# Nanobody mutants against a Legionella BON domain-containing protein

Target, BON domain-containing protein from Legionella (the chain may be one domain of it): MSKVTMKVSNGTIYLSGEVDSDKDFENIVTLAESTAGVTAVNVDNLFVKDNHQSLADLYLTAKIKGTLIRKNILDKNFSAWTIDIKTQNGHVYLTGQADSVINKQAILDTVKSITEVKTIDDNL

Starting binder, a nanobody (VHH): QVQLVESGGALVQPGGSLRLSCAASGFTASFFQMRWYRQAPGKEREWVAGMAANGSYTSYEDSVKGRFTISRDDARNTVYLQMNSLKPEDTAVYYCNVNSDRDYWGQGTQVTVSS

Computed backbone of the complex, before any changes:
Amino acid sequence: MSKVTMKVSNGTIYLSGEVDSDKDFENIVTLAESTAGVTAVNVDNLFVKDNHQSLADLYLTAKIKGTLIRKNILDKNFSAWTIDIKTQNGHVYLTGQADSVINKQAILDTVKSITEVKTIDDNL
Amino acid sequence: QVQLVESGGALVQPGGSLRLSCAASGFTASFFQMRWYRQAPGKEREWVAGMAANGSYTSYEDSVKGRFTISRDDARNTVYLQMNSLKPEDTAVYYCNVNSDRDYWGQGTQVTVSS
């Protein structure tokens, strides 16, 4: 069970407390990053109890997903997604099927715009 | 090369105090979640305390809350576990842990609480 406090200040969402798993961390940060008007999400005080993946990679995945939702490029309902996004040490792996050529380009442009991204492996 | 080296384990009487140190090298400890675990003879390793990366949030296993404090000295790249009001059931080997690209563990330091 997650115990997370959220505070908002000057466009930054501050998440503090703890979540049970890597997936819970990714989900809550994705939700925060997807929020309209948000310019940053701070996770300095967010602890993951059952942590097995790099928090930097989890955060980057969540930032990519949340940004794509916030920009209306992908649906906020994850069950509608036909693509998968994974990160490892700043390297982003995109697989699956984009809805269109225009949609694929929007996804790629968005991922490229994120500072923490080192490389993109495009299999869309 | 990531290394974690624990120190400070000792024999102490019930009610006593100890401070364990975990010297980290090969990475910056404040960029990752740092954890303490312990393993008593014949038991599975159990999580004791942890702290969030780049912040002050700490979390503790219920039986140590109020007695143990995890802290960090960024200048020394070292994590501490201050253990107060020690009880015989705290007797264990204490391990420092970080998960970055994989799980890393120290060698452990023995804490024995006995009369």

Both chains are numbered sequentially from their first residue, so the nanobody numbers follow no antibody scheme. Every structure and every change in binding on this page is computed, not measured.

## The target site

The site combines loops and helices. The target's loop residues are G17, E18, V43 to K49, N51 to S54 and N89; its helical ones are F25, L55, A56, D57 and Y59. Greasy side chains such as F47 and L55 lie among polar ones such as N45 and N51, and E18 and D44 add negative charge. The starting nanobody has no reliable modelled placement here. It is the first running best, and each mutant is compared with the running best of its moment.

## CDR2 and CDR3, first pass

Mutant 1 carries G50→R, in the binder's CDR2. Predicted binding is reduced, so the starting design remains the running best. Glycine has no side chain, while arginine is long and positively charged. Neither version has a dependable pose, so the contacts cannot explain the drop; the added bulk is one possible cause.

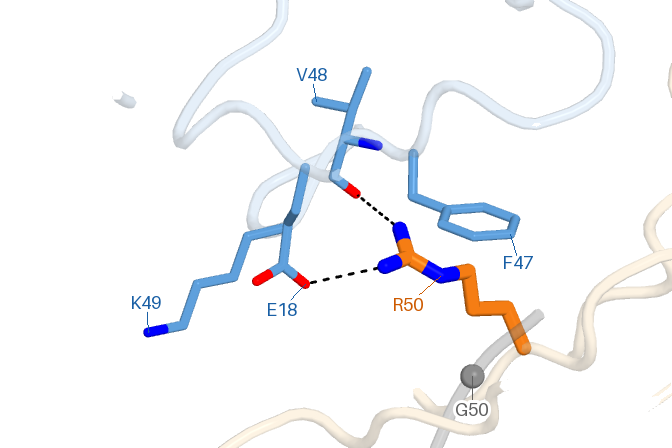
Close-up of G50→R, with the old side chain in gray, the new one in orange and the target's E18, F47, V48 and K49 in blue. These views use one predicted model apiece and draw its polar contacts as dashes; the text counts only contacts that most of the models share.

Mutant 2 carries S100→D, in CDR3. Computed binding goes down, and the starting design stays in place. The mutation swaps a small, neutral, polar side chain for a negatively charged one. With no trustworthy pose before or after, the loss has no visible explanation in the contacts.

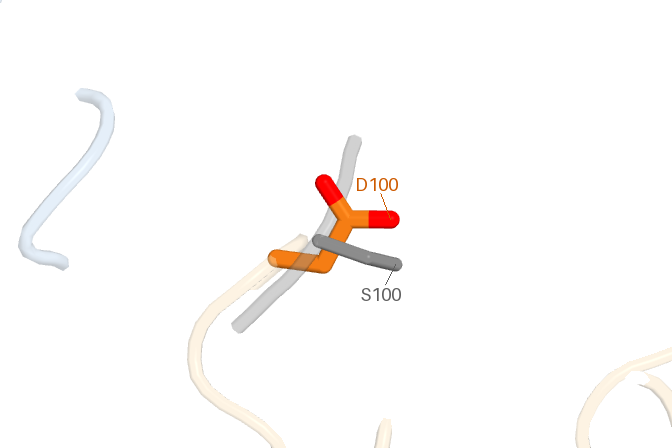
Close-up of S100→D, with the old binder laid onto the new pose and no target residue close enough to be drawn.

Mutant 3 combines G50→Y and N54→R, both in CDR2. The modelled interaction gets weaker, and neither mutation is kept. Tyrosine puts a large aromatic ring where glycine has nothing, and arginine replaces a shorter, neutral side chain. The pair cannot be separated, and the poses are again too uncertain to read. Still, both mutants that fill position 50 lose ground, which is compatible with a preference for glycine there.

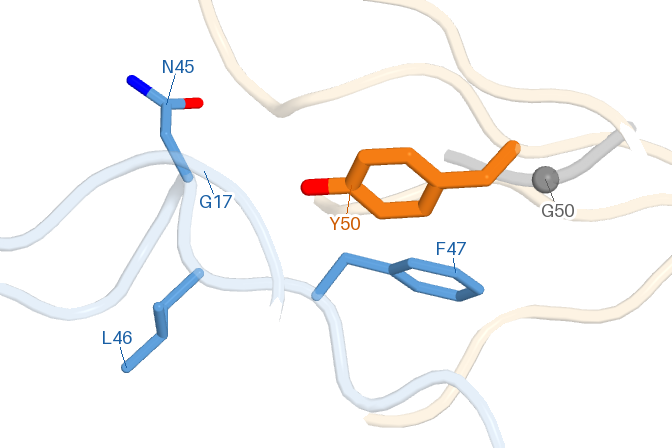
Close-up of G50→Y from the double mutant, with the target's G17, N45, L46 and F47.

Mutant 4 carries D103→G, in CDR3. Predicted binding is reduced, and the running best is still the starting design. The mutation removes a negatively charged side chain altogether. Whether that side chain was touching the target cannot be told, because neither model places the binder with confidence.

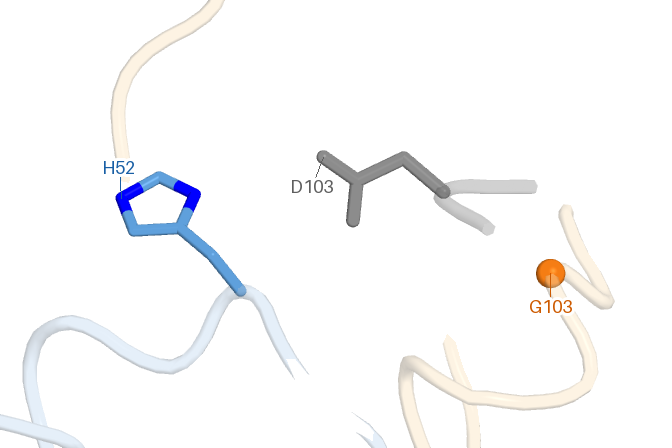
Close-up of D103→G, with the target's H52.

## The far end of CDR2

Mutant 5 carries S56→G, in CDR2. Predicted binding is improved, and G56 is carried forward in the new running best. The gain does not come from a visible new contact: G56 has no lasting one with the target, and the earlier pose of S56 is unclear. The contacts leave this improvement unexplained.

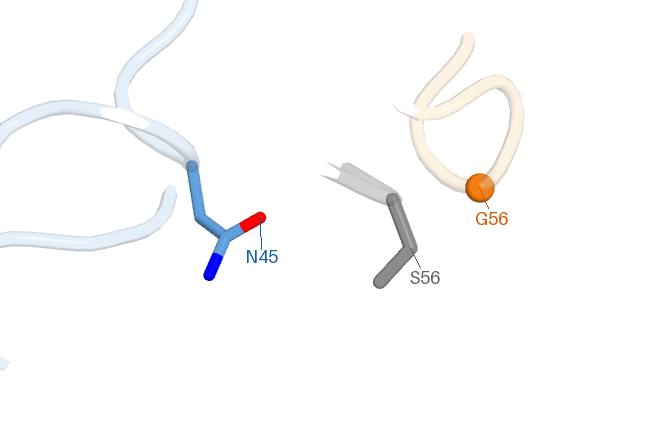
Close-up of S56→G, with the target's N45.

Mutant 6 carries Y57→N, next door in CDR2. Computed binding goes down sharply, and Y57 stays. In the running best, Y57 makes only light contact with the target's G17 and N45; with asparagine, the reliable pose disappears. Asparagine is smaller and has no aromatic ring, so lost surface may contribute, although such light contacts hardly account for so large a drop.

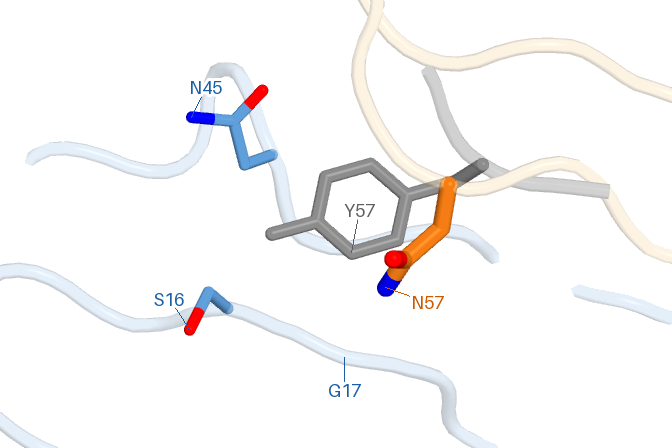
Close-up of Y57→N, with the target's S16, G17 and N45.

Mutant 7 combines S59→R in CDR2 with D103→G in CDR3. The modelled interaction gets much weaker, and both mutations are dropped. Before the change, S59 hydrogen-bonds to the target's E18 and rests against F47, while D103 hydrogen-bonds to H52 and lies against it. Afterwards neither position has a dependable pose. Arginine's opposite charge to E18 does not rescue the mutant, and its size may be a problem beside F47, but the loss belongs to the pair.

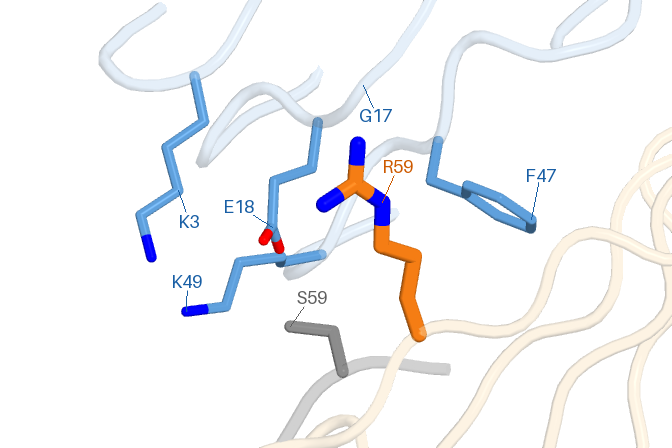
Close-up of S59→R from the double mutant, with the target's K3, G17, E18, F47 and K49.

Mutant 8 carries S59→E alone. Predicted binding is strongly reduced, and S59 is retained. The same serine contacts with E18 and F47 are at stake, and the confident placement is lost again. Glutamate is bulkier than serine and shares E18's negative charge, so crowding and repulsion are both plausible. Of the two, only crowding would also fit arginine at this position.

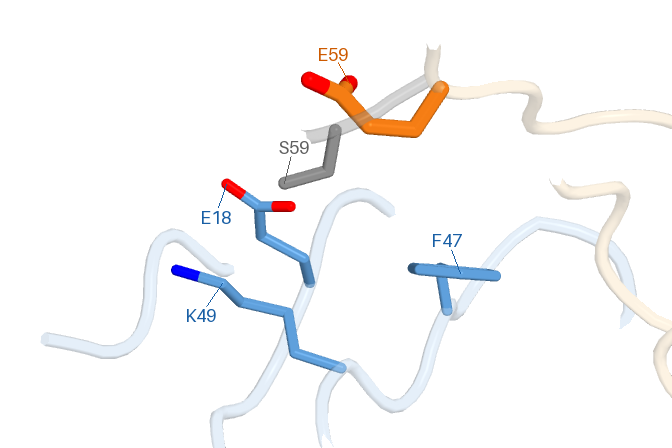
Close-up of S59→E, with the target's E18, F47 and K49.

## CDR1 and the tip of CDR3

Mutant 9 combines A29→S and S30→R, both in CDR1. Computed binding goes up, and the two mutations enter the running best together. Neither original residue has a stable contact. Afterwards S29 still has none, while the R30 side chain hydrogen-bonds to the backbone of the target's V41. Nearby, F31 now packs against V43, A56 and Y59. There is a cost: Y37 loses a hydrogen bond to D50, and N99 loses one to the backbone of H52 along with its packing on Q53. Arginine's longer, polar side chain probably helps it reach V41, but the gain cannot be assigned to R30 alone.

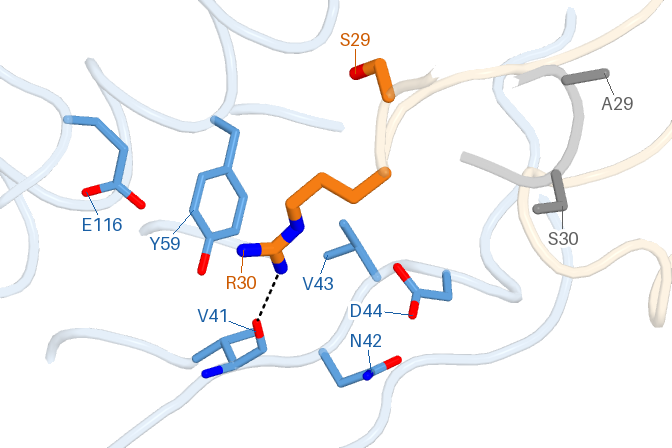
Close-up of S30→R and A29→S, with the old binder laid onto the new pose and the target's V41, N42, V43, D44, Y59 and E116.

Mutant 10 combines R30→E in CDR1 with N99→H in CDR3. Predicted binding is essentially unchanged, and the running best keeps R30 and N99. E30 gives up the hydrogen bond to V41. At position 99, contacts with the target's N51 are exchanged for a hydrogen bond to the backbone of H52 and packing on H52 and Q53. Elsewhere, Q33 and R35 each lose a side-chain hydrogen bond to the target's backbone, while Q33 gains packing on V48 and Y57 on N45. Gains and losses may offset each other, and the pair could also hide opposite effects of its two members.

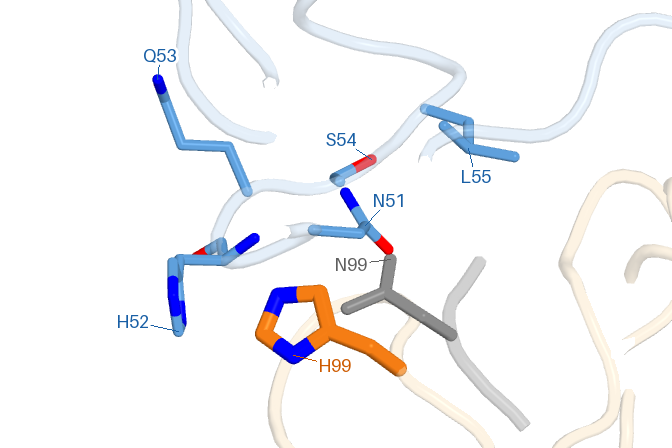
Close-up of N99→H from the double mutant, with the target's N51, H52, Q53, S54 and L55.

## Position 57, between E18 and F47

Mutant 11 carries Y57→P. Computed binding goes down by a large margin, and Y57 stays. In this running best, Y57 is well engaged: it packs on the target's G17, E18 and F47, its side chain hydrogen-bonds to E18, and its backbone hydrogen-bonds to N45. With proline, no dependable pose remains. Proline has neither the aromatic ring nor the hydroxyl group, which likely costs much of this contact.

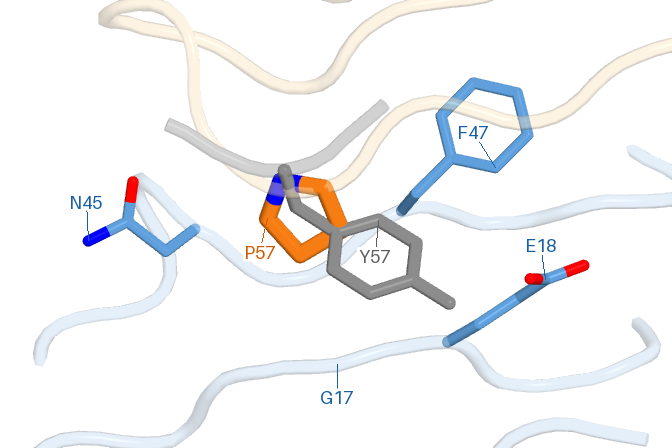
Close-up of Y57→P, with the target's G17, E18, N45 and F47.

Mutant 12 carries Y57→N, now tested with R30 and S29 present. The modelled interaction again gets much weaker, and the mutation is rejected. This time the pose is readable. N57 keeps the backbone hydrogen bond to N45, packs on G17 and adds a side-chain hydrogen bond to G17's backbone, but its contacts with E18 and F47 are gone. Q33 also loses its hydrogen bond to the backbone of L46. Asparagine is polar but small, and probably cannot replace the tyrosine's broad aromatic surface.

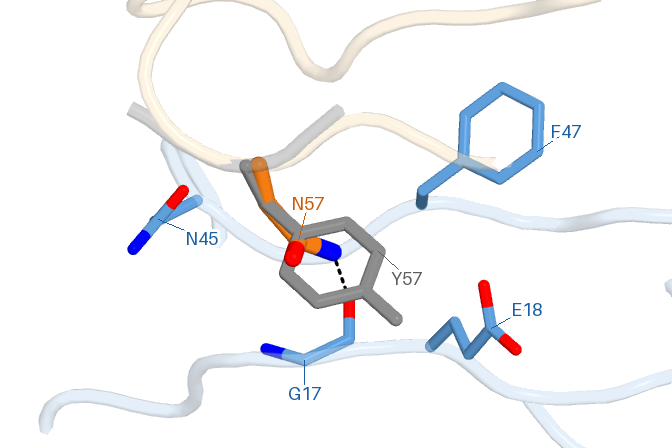
Close-up of Y57→N in the later running best, with the target's G17, E18, N45 and F47.

## CDR1 against F47 and the helix

Mutant 13 carries R35→F, in CDR1. Predicted binding is reduced, and R35 is kept. The arginine packs on the target's F47 and N51 and hydrogen-bonds to the backbone of V48; phenylalanine retains only the packing on F47. Hydrogen bonds from Q33 to L46 and from S59 to E18 disappear too, while Q33 gains packing on V48. Phenylalanine suits a greasy neighbour but has no polar group to replace arginine's hydrogen bond, a likely part of the loss.

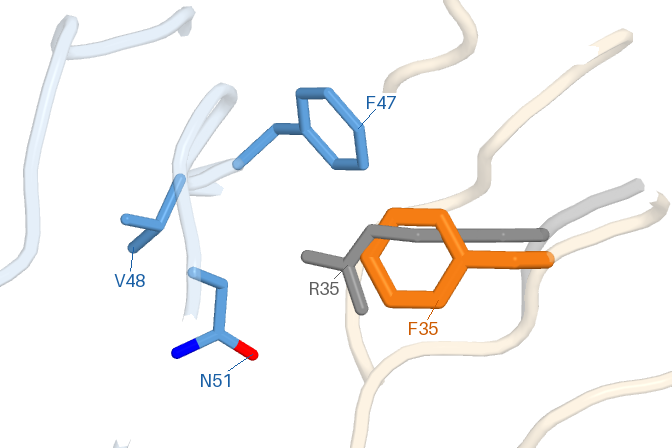
Close-up of R35→F, with the target's F47, V48 and N51.

Mutant 14 carries F31→I, also in CDR1. Predicted binding is greatly improved, and I31 joins the running best. On paper F31 looks useful, packing on the target's V43, L55, A56 and Y59, whereas I31 has no lasting contact. However, the neighbouring F32 takes over the packing on V43, L55 and A56. Isoleucine is smaller than phenylalanine and may leave room for F32. The side-chain hydrogen bonds from Q33 to L46 and from R35 to V48 are lost, so the contacts do not fully explain so large a gain.

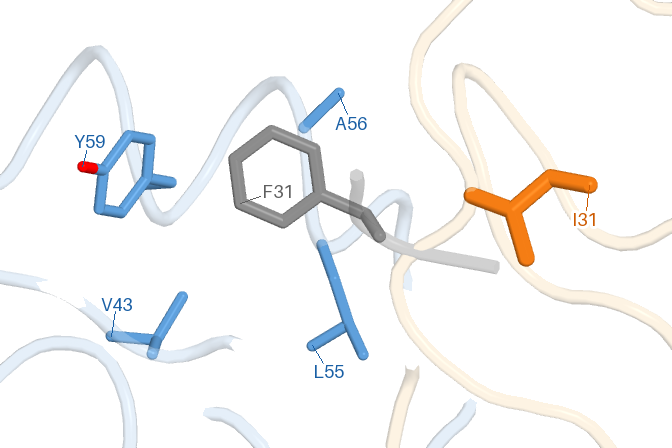
Close-up of F31→I, with the target's V43, L55, A56 and Y59.

## CDR2 beside D44, and position 57 revisited

Mutant 15 combines A53→S in CDR2 with R102→G in CDR3. Computed binding stays about level, and the running best is not replaced. Both A53 and S53 share a backbone-to-backbone hydrogen bond with the target's D44. Serine's polar side chain adds hydrogen bonds to D44, while alanine's packing there is lost. R102 and G102 alike only graze S54. F32 gains contact with F25 and D103 with H52, but W47 loses K49. The extra polar contacts bring no clear predicted benefit in this pair.

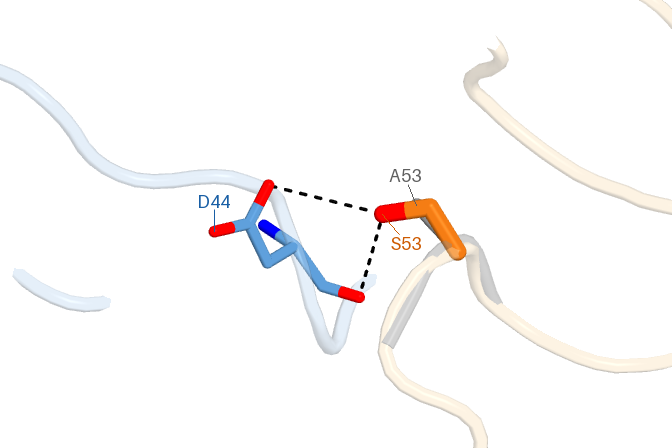
Close-up of A53→S from the double mutant, with the target's D44.

Mutant 16 carries Y57→L. The modelled interaction gets weaker, and Y57 remains. Leucine still packs on the target's G17 and F47 and keeps the backbone hydrogen bond to N45, but the hydrogen bond to E18 and the packing on N45 are lost. Leucine is greasy, yet it lacks both the aromatic ring and the hydroxyl, which probably explains part of the drop.

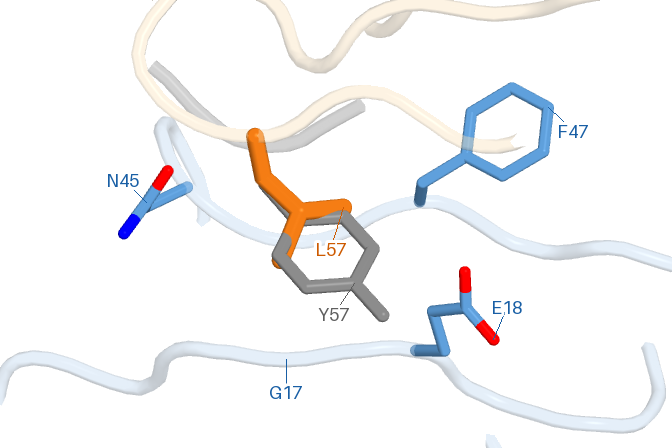
Close-up of Y57→L, with the target's G17, E18, N45 and F47.

## The overall best

The best design is mutant 14, which combines S56→G, A29→S, S30→R and F31→I. Its predicted binding is far better than the starting design's, and its modelled interface is confident.

Final binder: QVQLVESGGALVQPGGSLRLSCAASGFTSRIFQMRWYRQAPGKEREWVAGMAANGGYTSYEDSVKGRFTISRDDARNTVYLQMNSLKPEDTAVYYCNVNSDRDYWGQGTQVTVSS

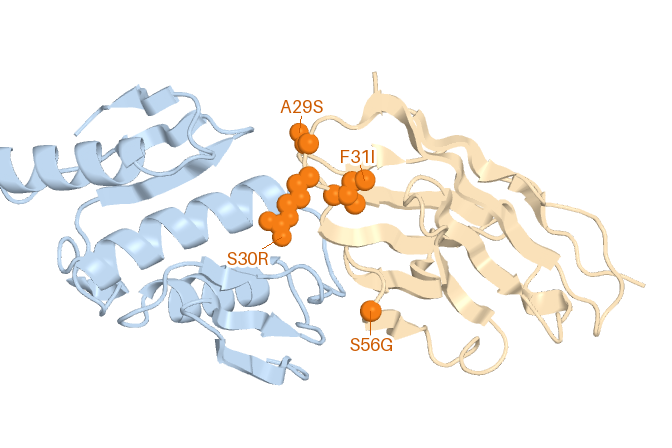
The whole final complex, with the target in pale blue, the binder in pale orange and the side chains that differ from the start as orange spheres.

## What this target wants from a binder

The predictions favor a tyrosine at binder position 57, where it meets the target's G17, E18, N45 and F47. Asparagine, proline and leucine all do worse, so neither polarity nor grease alone seems enough. Position 59 favors a small polar serine beside E18 and F47. Glutamate fails there alone, and arginine fails in a pair.

In CDR1, the predictions favor isoleucine at 31 with F32 packing on V43, L55, A56 and Y59. R35 combines packing on F47 with hydrogen bonds to N51, and phenylalanine does not replace it. R30 forms a salt bridge with D44 in the final model, but its value is unsettled: it arrives with S29, and its loss alongside N99→H changes little.

In CDR3, N99 bonds to N51 and S100 meets S54 and A56 through its backbone. Aspartate at 100 and glycine at 103 are best avoided, though both were tested alone only in the starting design. Glycine is favored at 56 without a contact to explain it, and bulk at 50 looks unwise, with one of its two tests confounded by N54→R.